A two-helix minibinder against a small acid-soluble spore protein

The starting design was a 64-residue minibinder, two helices joined by a loop, set against a largely helical surface of the alpha/beta-type small acid-soluble spore protein from Thermoactinomyces mirandus.

Target sequence: MVQLSRSQEKRNELNQLKKLIISEVTGRHIQYPEDVSMEVAKQLNIPLKKTGNGDIRATDAGKIGGFIGGHMVKELVRMAQDELARER

Starting binder sequence: MSKEEEARKEIDELKKKLAKKFGEFMAKKIALDLEESEGEEEVFDEIWKDIKKEVREILRKLSS

In silico complex, binder last:
Amino acid sequence: MVQLSRSQEKRNELNQLKKLIISEVTGRHIQYPEDVSMEVAKQLNIPLKKTGNGDIRATDAGKIGGFIGGHMVKELVRMAQDELARER
Amino acid sequence: MSKEEEARKEIDELKKKLAKKFGEFMAKKIALDLEESEGEEEVFDEIWKDIKKEVREILRKLSS
């Protein structure tokens, strides 16, 4: 049996959450968390490679990152409101 | 402006602030080809901590 550190467990949870949120927002089935950026790029019509994106336009990287970051924060705020309402 | 409207506005500003922070991190990750983000959980933890701190303060104001 493999024991995972708390950081690894949290990373796994973050990756699963990211996959689920972006799948719902895009309406696309995303099987692996590492595919999230590629699926977002496809939706935004941005050419993204699996590797070698060092020449990507800053605005394109920003559009992909902003899409993911914005939807993640929206969900995290909602989760925090629910959690803190219970602690009252 | 009502307390509820003020709280809603504060939550919206929080969303904008943190969405920018998280989005810029994600954009850097893409440009640098970081597959499994080294330090992503640290950035996530910072954002989560900030969200809970700010939401708790907003809810406290609604109750006062």

The binder's first helix followed the target from A61 to Q81, with F22 and M26 lying over G69 and G65, where the lack of side chains leaves the helix surface exposed. Loop residue D33 hydrogen-bonded to the target's G52 and N53. On the second helix, F44, W48, I51 and V55 covered a nonpolar stretch including the target's L14, L76, V77 and A80, flanked by salt bridges to its K10, R11, K18, E83 and E87. All structures and outcomes here were computed, and none was measured in an experiment.

The first mutant, K15T+E41V, was favored by the calculation and became the best design so far. Binder position 15 moved its contact from target V77 to K74. V41 gave up a salt bridge to target R11 but packed against both K10 and R11, whose long carbon stems can suit a nonpolar neighbor. Either swap could have supplied the gain.

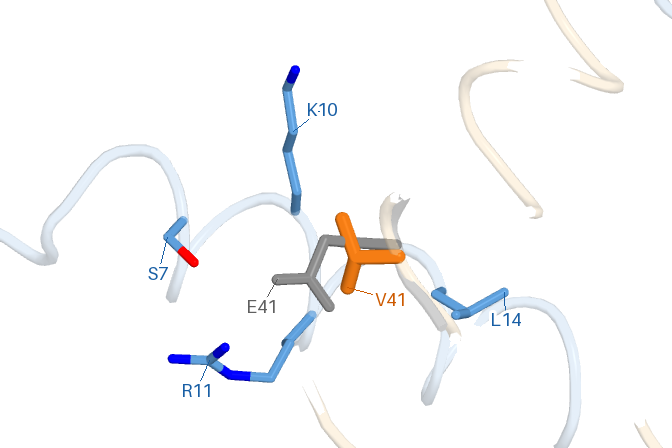
E41V near target S7, K10, R11 and L14, with the old side chain gray, the new one orange and target residues blue. Dashes in these pictures mark polar contacts in a single prediction; a bond that most other predictions lack is treated as absent in the text.

The calculation disfavored E36D+E40Y+D45S. Binder positions 36 and 40 both lost salt bridges to target K18, though D36 made a backbone hydrogen bond to R11 and Y40 stayed on L14. S45 lost the bridge to target K10, and V41 also left that lysine. Weakening the acidic patch opposite this basic helix was a plausible cost.

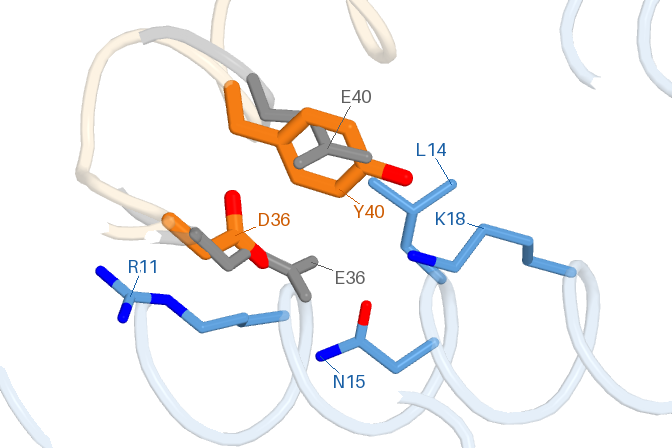
E36D and E40Y beside target R11, L14, N15 and K18.

I30P+D45V+K52L was strongly disfavored, and the binder could not be placed reliably. The replaced residues had packed on target I64 and formed salt bridges with K10 and E83. Proline lacks the amide hydrogen that a helix uses, so it may also have distorted the first helix.

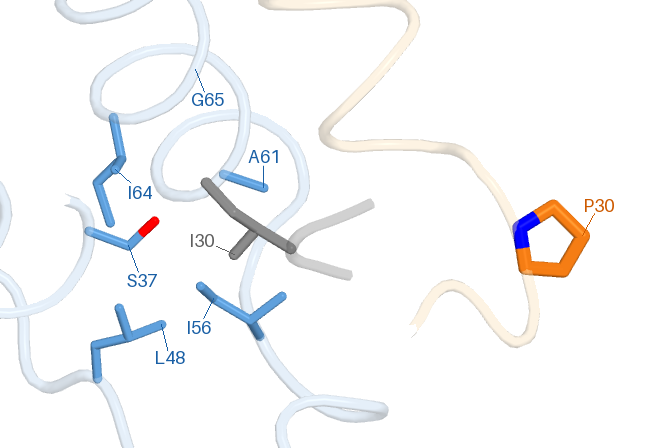
I30P laid onto the earlier design's pose, near target L48, I56, A61 and I64.

L18F+E36R+I47P was also disfavored by a large margin. F18 kept the contact with target V73, but R36 left K18 for E34, and P47 had no stable partner. Binder D33 lost packing on target G52 and N53, and E40 came off L14, while I30 and E35 reached target S37. The reversed charge and a proline within the second helix were both possible causes.

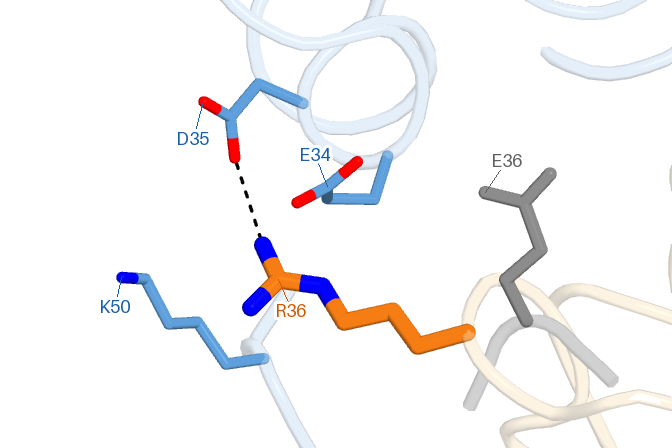
E36R near target E34, D35 and K50, with the old binder laid onto the new pose.

With A19G+D33N, the calculation saw essentially no change, and the swaps were not kept. G19 only grazed target V73. N33 stayed against target T51 but lost the hydrogen bonds to G52 and N53, and binder E36 lost its bridge to K18. Those polar contacts appeared dispensable here.

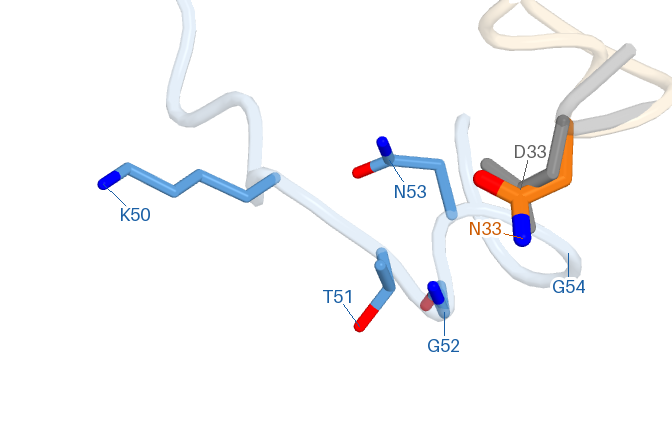
D33N beside the target loop from K50 to G54.

L18Q+I30L+A31K was favored and joined K15T+E41V in the best design so far. Q18 still lay on target V73. L30 added target L48 to the existing contact with I64, and K31 packed on I56 and A61, which alanine had hardly reached. Fuller coverage of this nonpolar patch may have outweighed the loss of D33's hydrogen bonds to target N53 and the approach of binder K29 to the like-charged target K18.

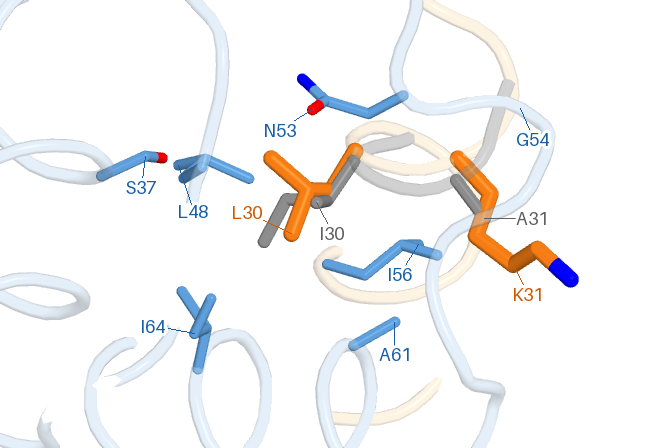
I30L and A31K near target L48, G54, I56, A61 and I64.

L14V+E35L left the calculation about where it was and was set aside. Neither binder position had a lasting target contact before or after, and new packing by nearby loop residues on target R11, K18 and E34 brought no clear benefit.

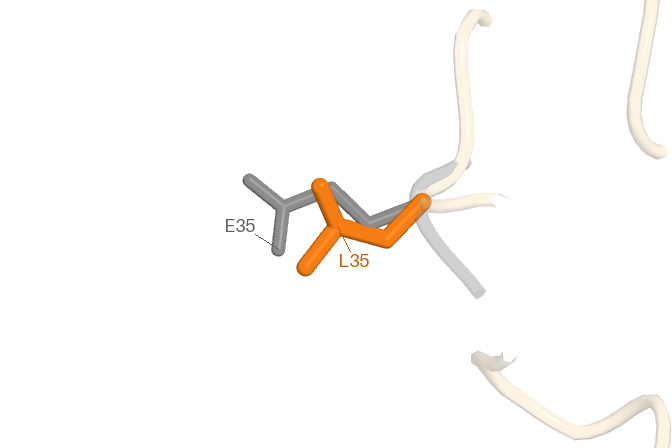
E35L, with no target residue close enough to be drawn.

The calculation strongly disfavored M26L+E38D+K52V and found no dependable binding arrangement. Previously, M26 had covered target G65 and I68, E38 had just brushed R11, and K52 had paired with E83. Without a reliable new structure, the contacts could not identify the cause.

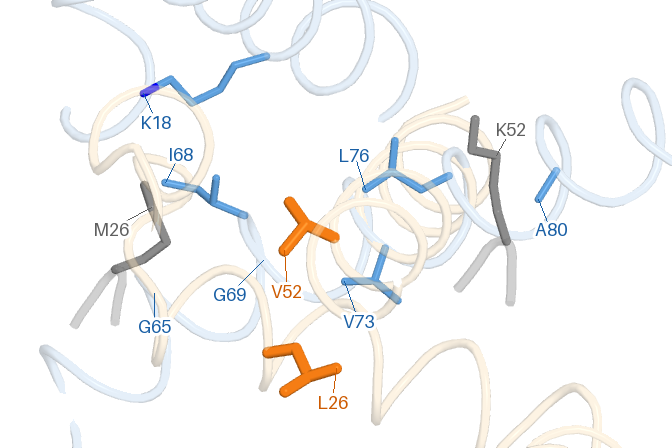
M26L and K52V laid onto the earlier design's pose, with target G65, I68, L76 and A80 among the residues drawn.

K29A+L30F+F44L was disfavored, even though A29 removed the positive charge near target K18. F30 kept target I64 but traded L48 for S37 and A61, while binder K31 lost A61, suggesting that the ring crowded this corner. L44 held target L14 but no longer reached L17 or L76.

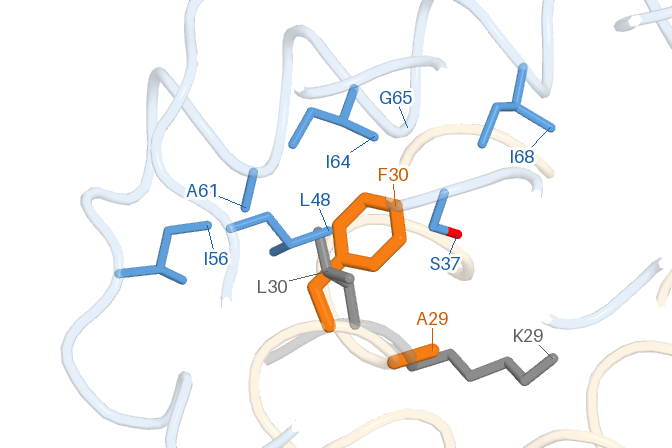
L30F and K29A with target S37, L48, A61 and I64 among the residues drawn.

E38G+F44Y was neither favored nor disfavored, so the best design so far stood. Binder position 38 remained at the fringe of target R11. Y44 preserved the ring's packing on target L14, L17 and L76 and added a hydrogen bond to E13, without an evident net gain.

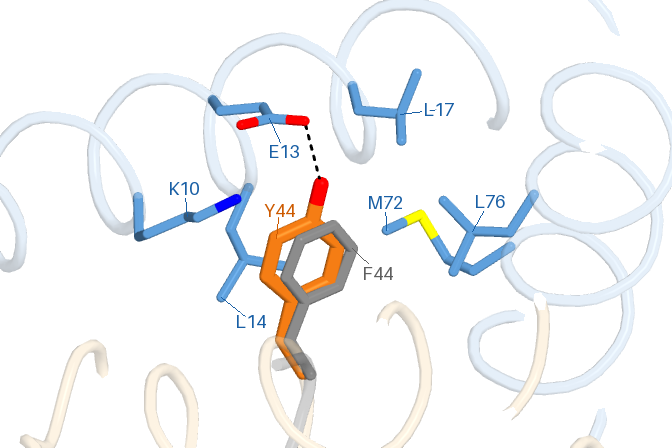
F44Y among target E13, L14, L17, M72 and L76.

K31S+F44L+I47W was heavily disfavored by the calculation. Serine was too short to retain lysine's packing on target I56 and A61. L44 again lost target L17 and L76, and binder E40 slipped off L14. W47 found no consistent contact, so its added bulk replaced none of the lost coverage.

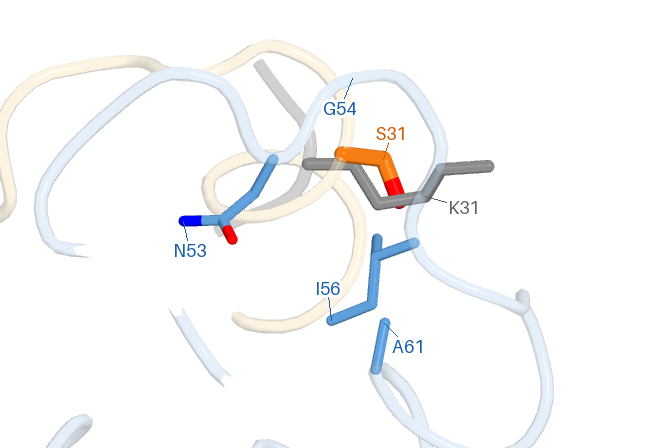
K31S near target N53, G54, I56 and A61.

T15E+V41L+F44Y came out about level and was not carried forward. E15 rested on target V77 instead of K74, and the longer L41 added S7 to its contacts with K10 and R11. Y44 kept target L14 and L76, but this time lacked L17 and the bond to E13.

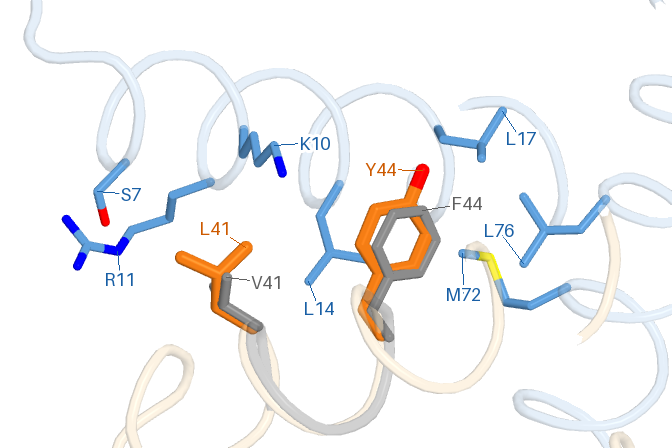
F44Y and V41L near target S7, K10, R11, L14, L17 and L76.

The calculation sharply disfavored T15Q+Q18L+A27W. Q15 shifted to target V77, as E15 had without penalty, and L18 restored the starting residue on V73. W27 remained on target A61, but binder K31 lost that contact, and more distant packing on target Q81 and L17 disappeared. A likely inference was that tryptophan wedged apart helices that alanine had let lie close.

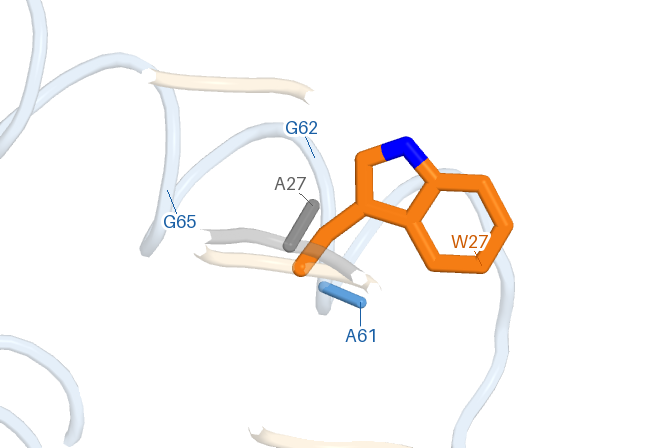
A27W facing target A61, G62 and G65.

F22M+F44I made no appreciable difference to the calculation and was not retained. M22 kept target G69 and V73 but lost M72, I44 touched only L14, and binder T15 left K74. Losing the ring at 44 was therefore tolerable here, which argued against blaming F44L alone for the earlier declines.

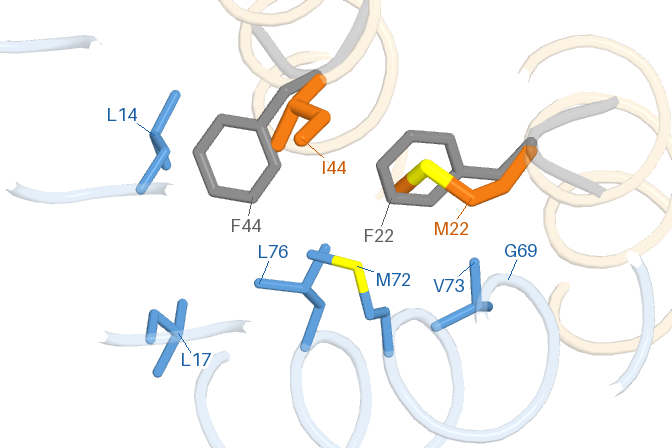
F22M and F44I near target L14, L17, G69, M72, V73 and L76.

I47M+I51L+L59F was disfavored. M47 packed on target V73, L51 kept L76 and V77, F59 added Q81 to L84, and binder F44 gained M72. The contacts, richer if anything, did not explain the result.

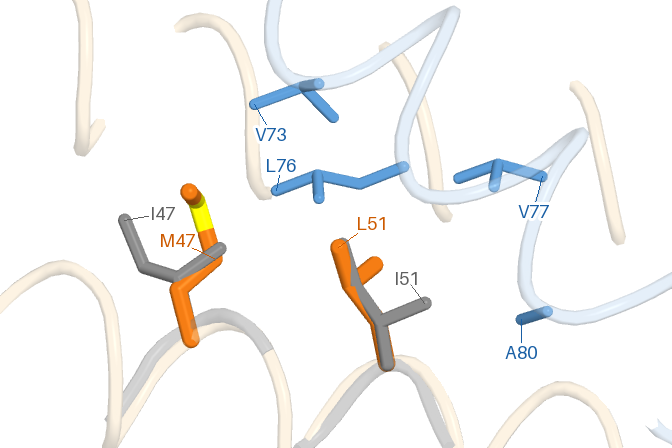
I51L and I47M opposite target V73, L76, V77 and A80.

A19Y+K31I+S37W was strongly disfavored by the calculation. Y19 lay on target G70 instead of V73, I31 kept A61 but lost I56, and W37 had no settled partner. Binder T15 and F44 also lost target K74 and L17. A large ring against the glycine-rich helix and shorter reach at 31 were both plausible contributors.

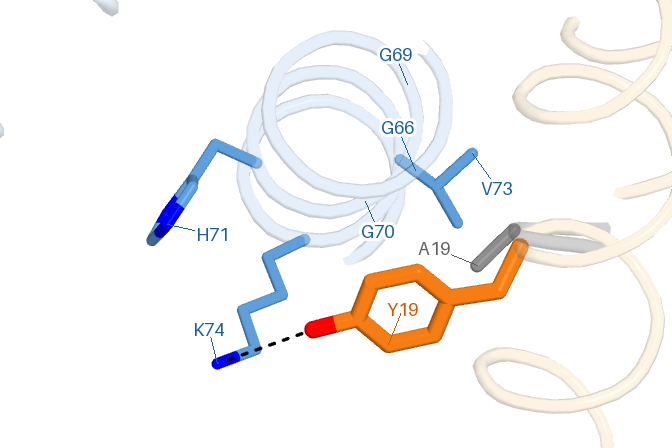
A19Y near target G66, G69, G70, V73 and K74.

M26L+K29L+K52V was favored and became the best design so far. L26 kept target I68 but lost G65, and V52 gave up the bridge to E83, only skimming A80 and L84. L29 made no persistent contact but removed the charge near target K18. Binder K31 gained target G54, and loop residues E35 and E36 formed hydrogen bonds to target S37 and R11. M26L and K52V had been strongly disfavored alongside E38D, so their effect depended on context: relief of repulsion may have helped here, or shortening E38 may have hurt there.

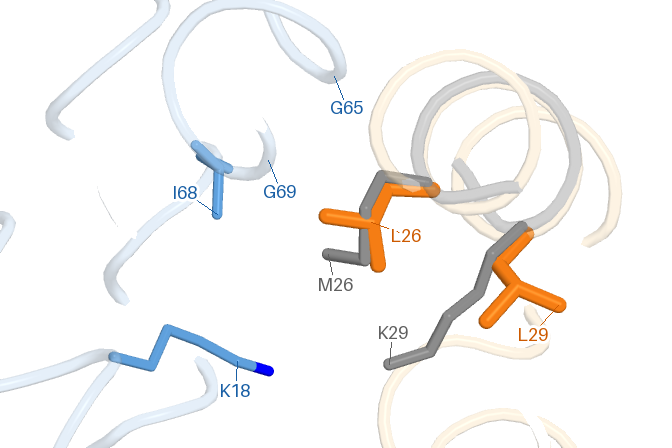
M26L and K29L near target K18, G65, I68 and G69.

That mutant was the best overall, carrying K15T+L18Q+M26L+K29L+I30L+A31K+E41V+K52V. The calculation favored it over the start by a wide margin, and its interface was predicted with confidence.

Final binder sequence: MSKEEEARKEIDELTKKQAKKFGEFLAKLLKLDLEESEGEVEVFDEIWKDIVKEVREILRKLSS

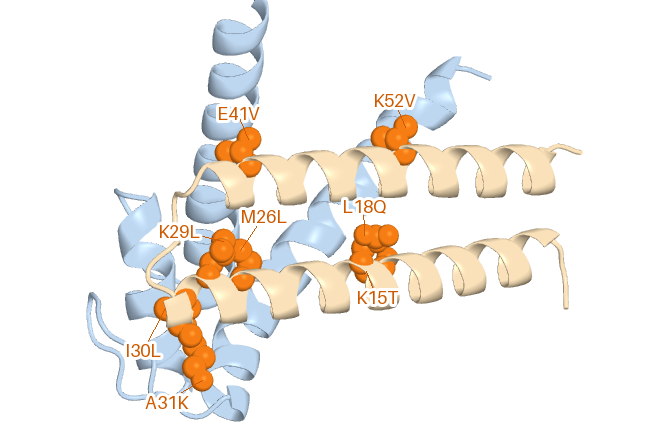
The whole final complex, with the target pale blue, the binder pale orange and side chains that differ from the start shown as orange spheres.

For this target, the predictions favored a close nonpolar fit with acidic residues along one edge, though every preference was inferred from combined swaps. Binder F22 and L26 covered the target's I68 to V73, while W48, I51, V55 and L59 covered L76 to L84. The favored designs kept small residues at binder positions 19 and 27, against the glycine-rich helix. Leucine at 30 and a long lysine at 31 best served the target's L48, I56, A61 and I64. Binder position 44, over target L14 and L76, accepted phenylalanine, tyrosine or isoleucine.

Opposite the target's K10, R11 and K18, the predictions favored acids at binder positions 36, 40 and 45, a nonpolar residue at 41 and, tentatively, an uncharged one at 29. They went against mutants with prolines in the helices, large rings at 19, 27 or 30, shorter side chains at 31, or replacements for I47 or D45. Added contacts alone were no guarantee of stronger predicted binding.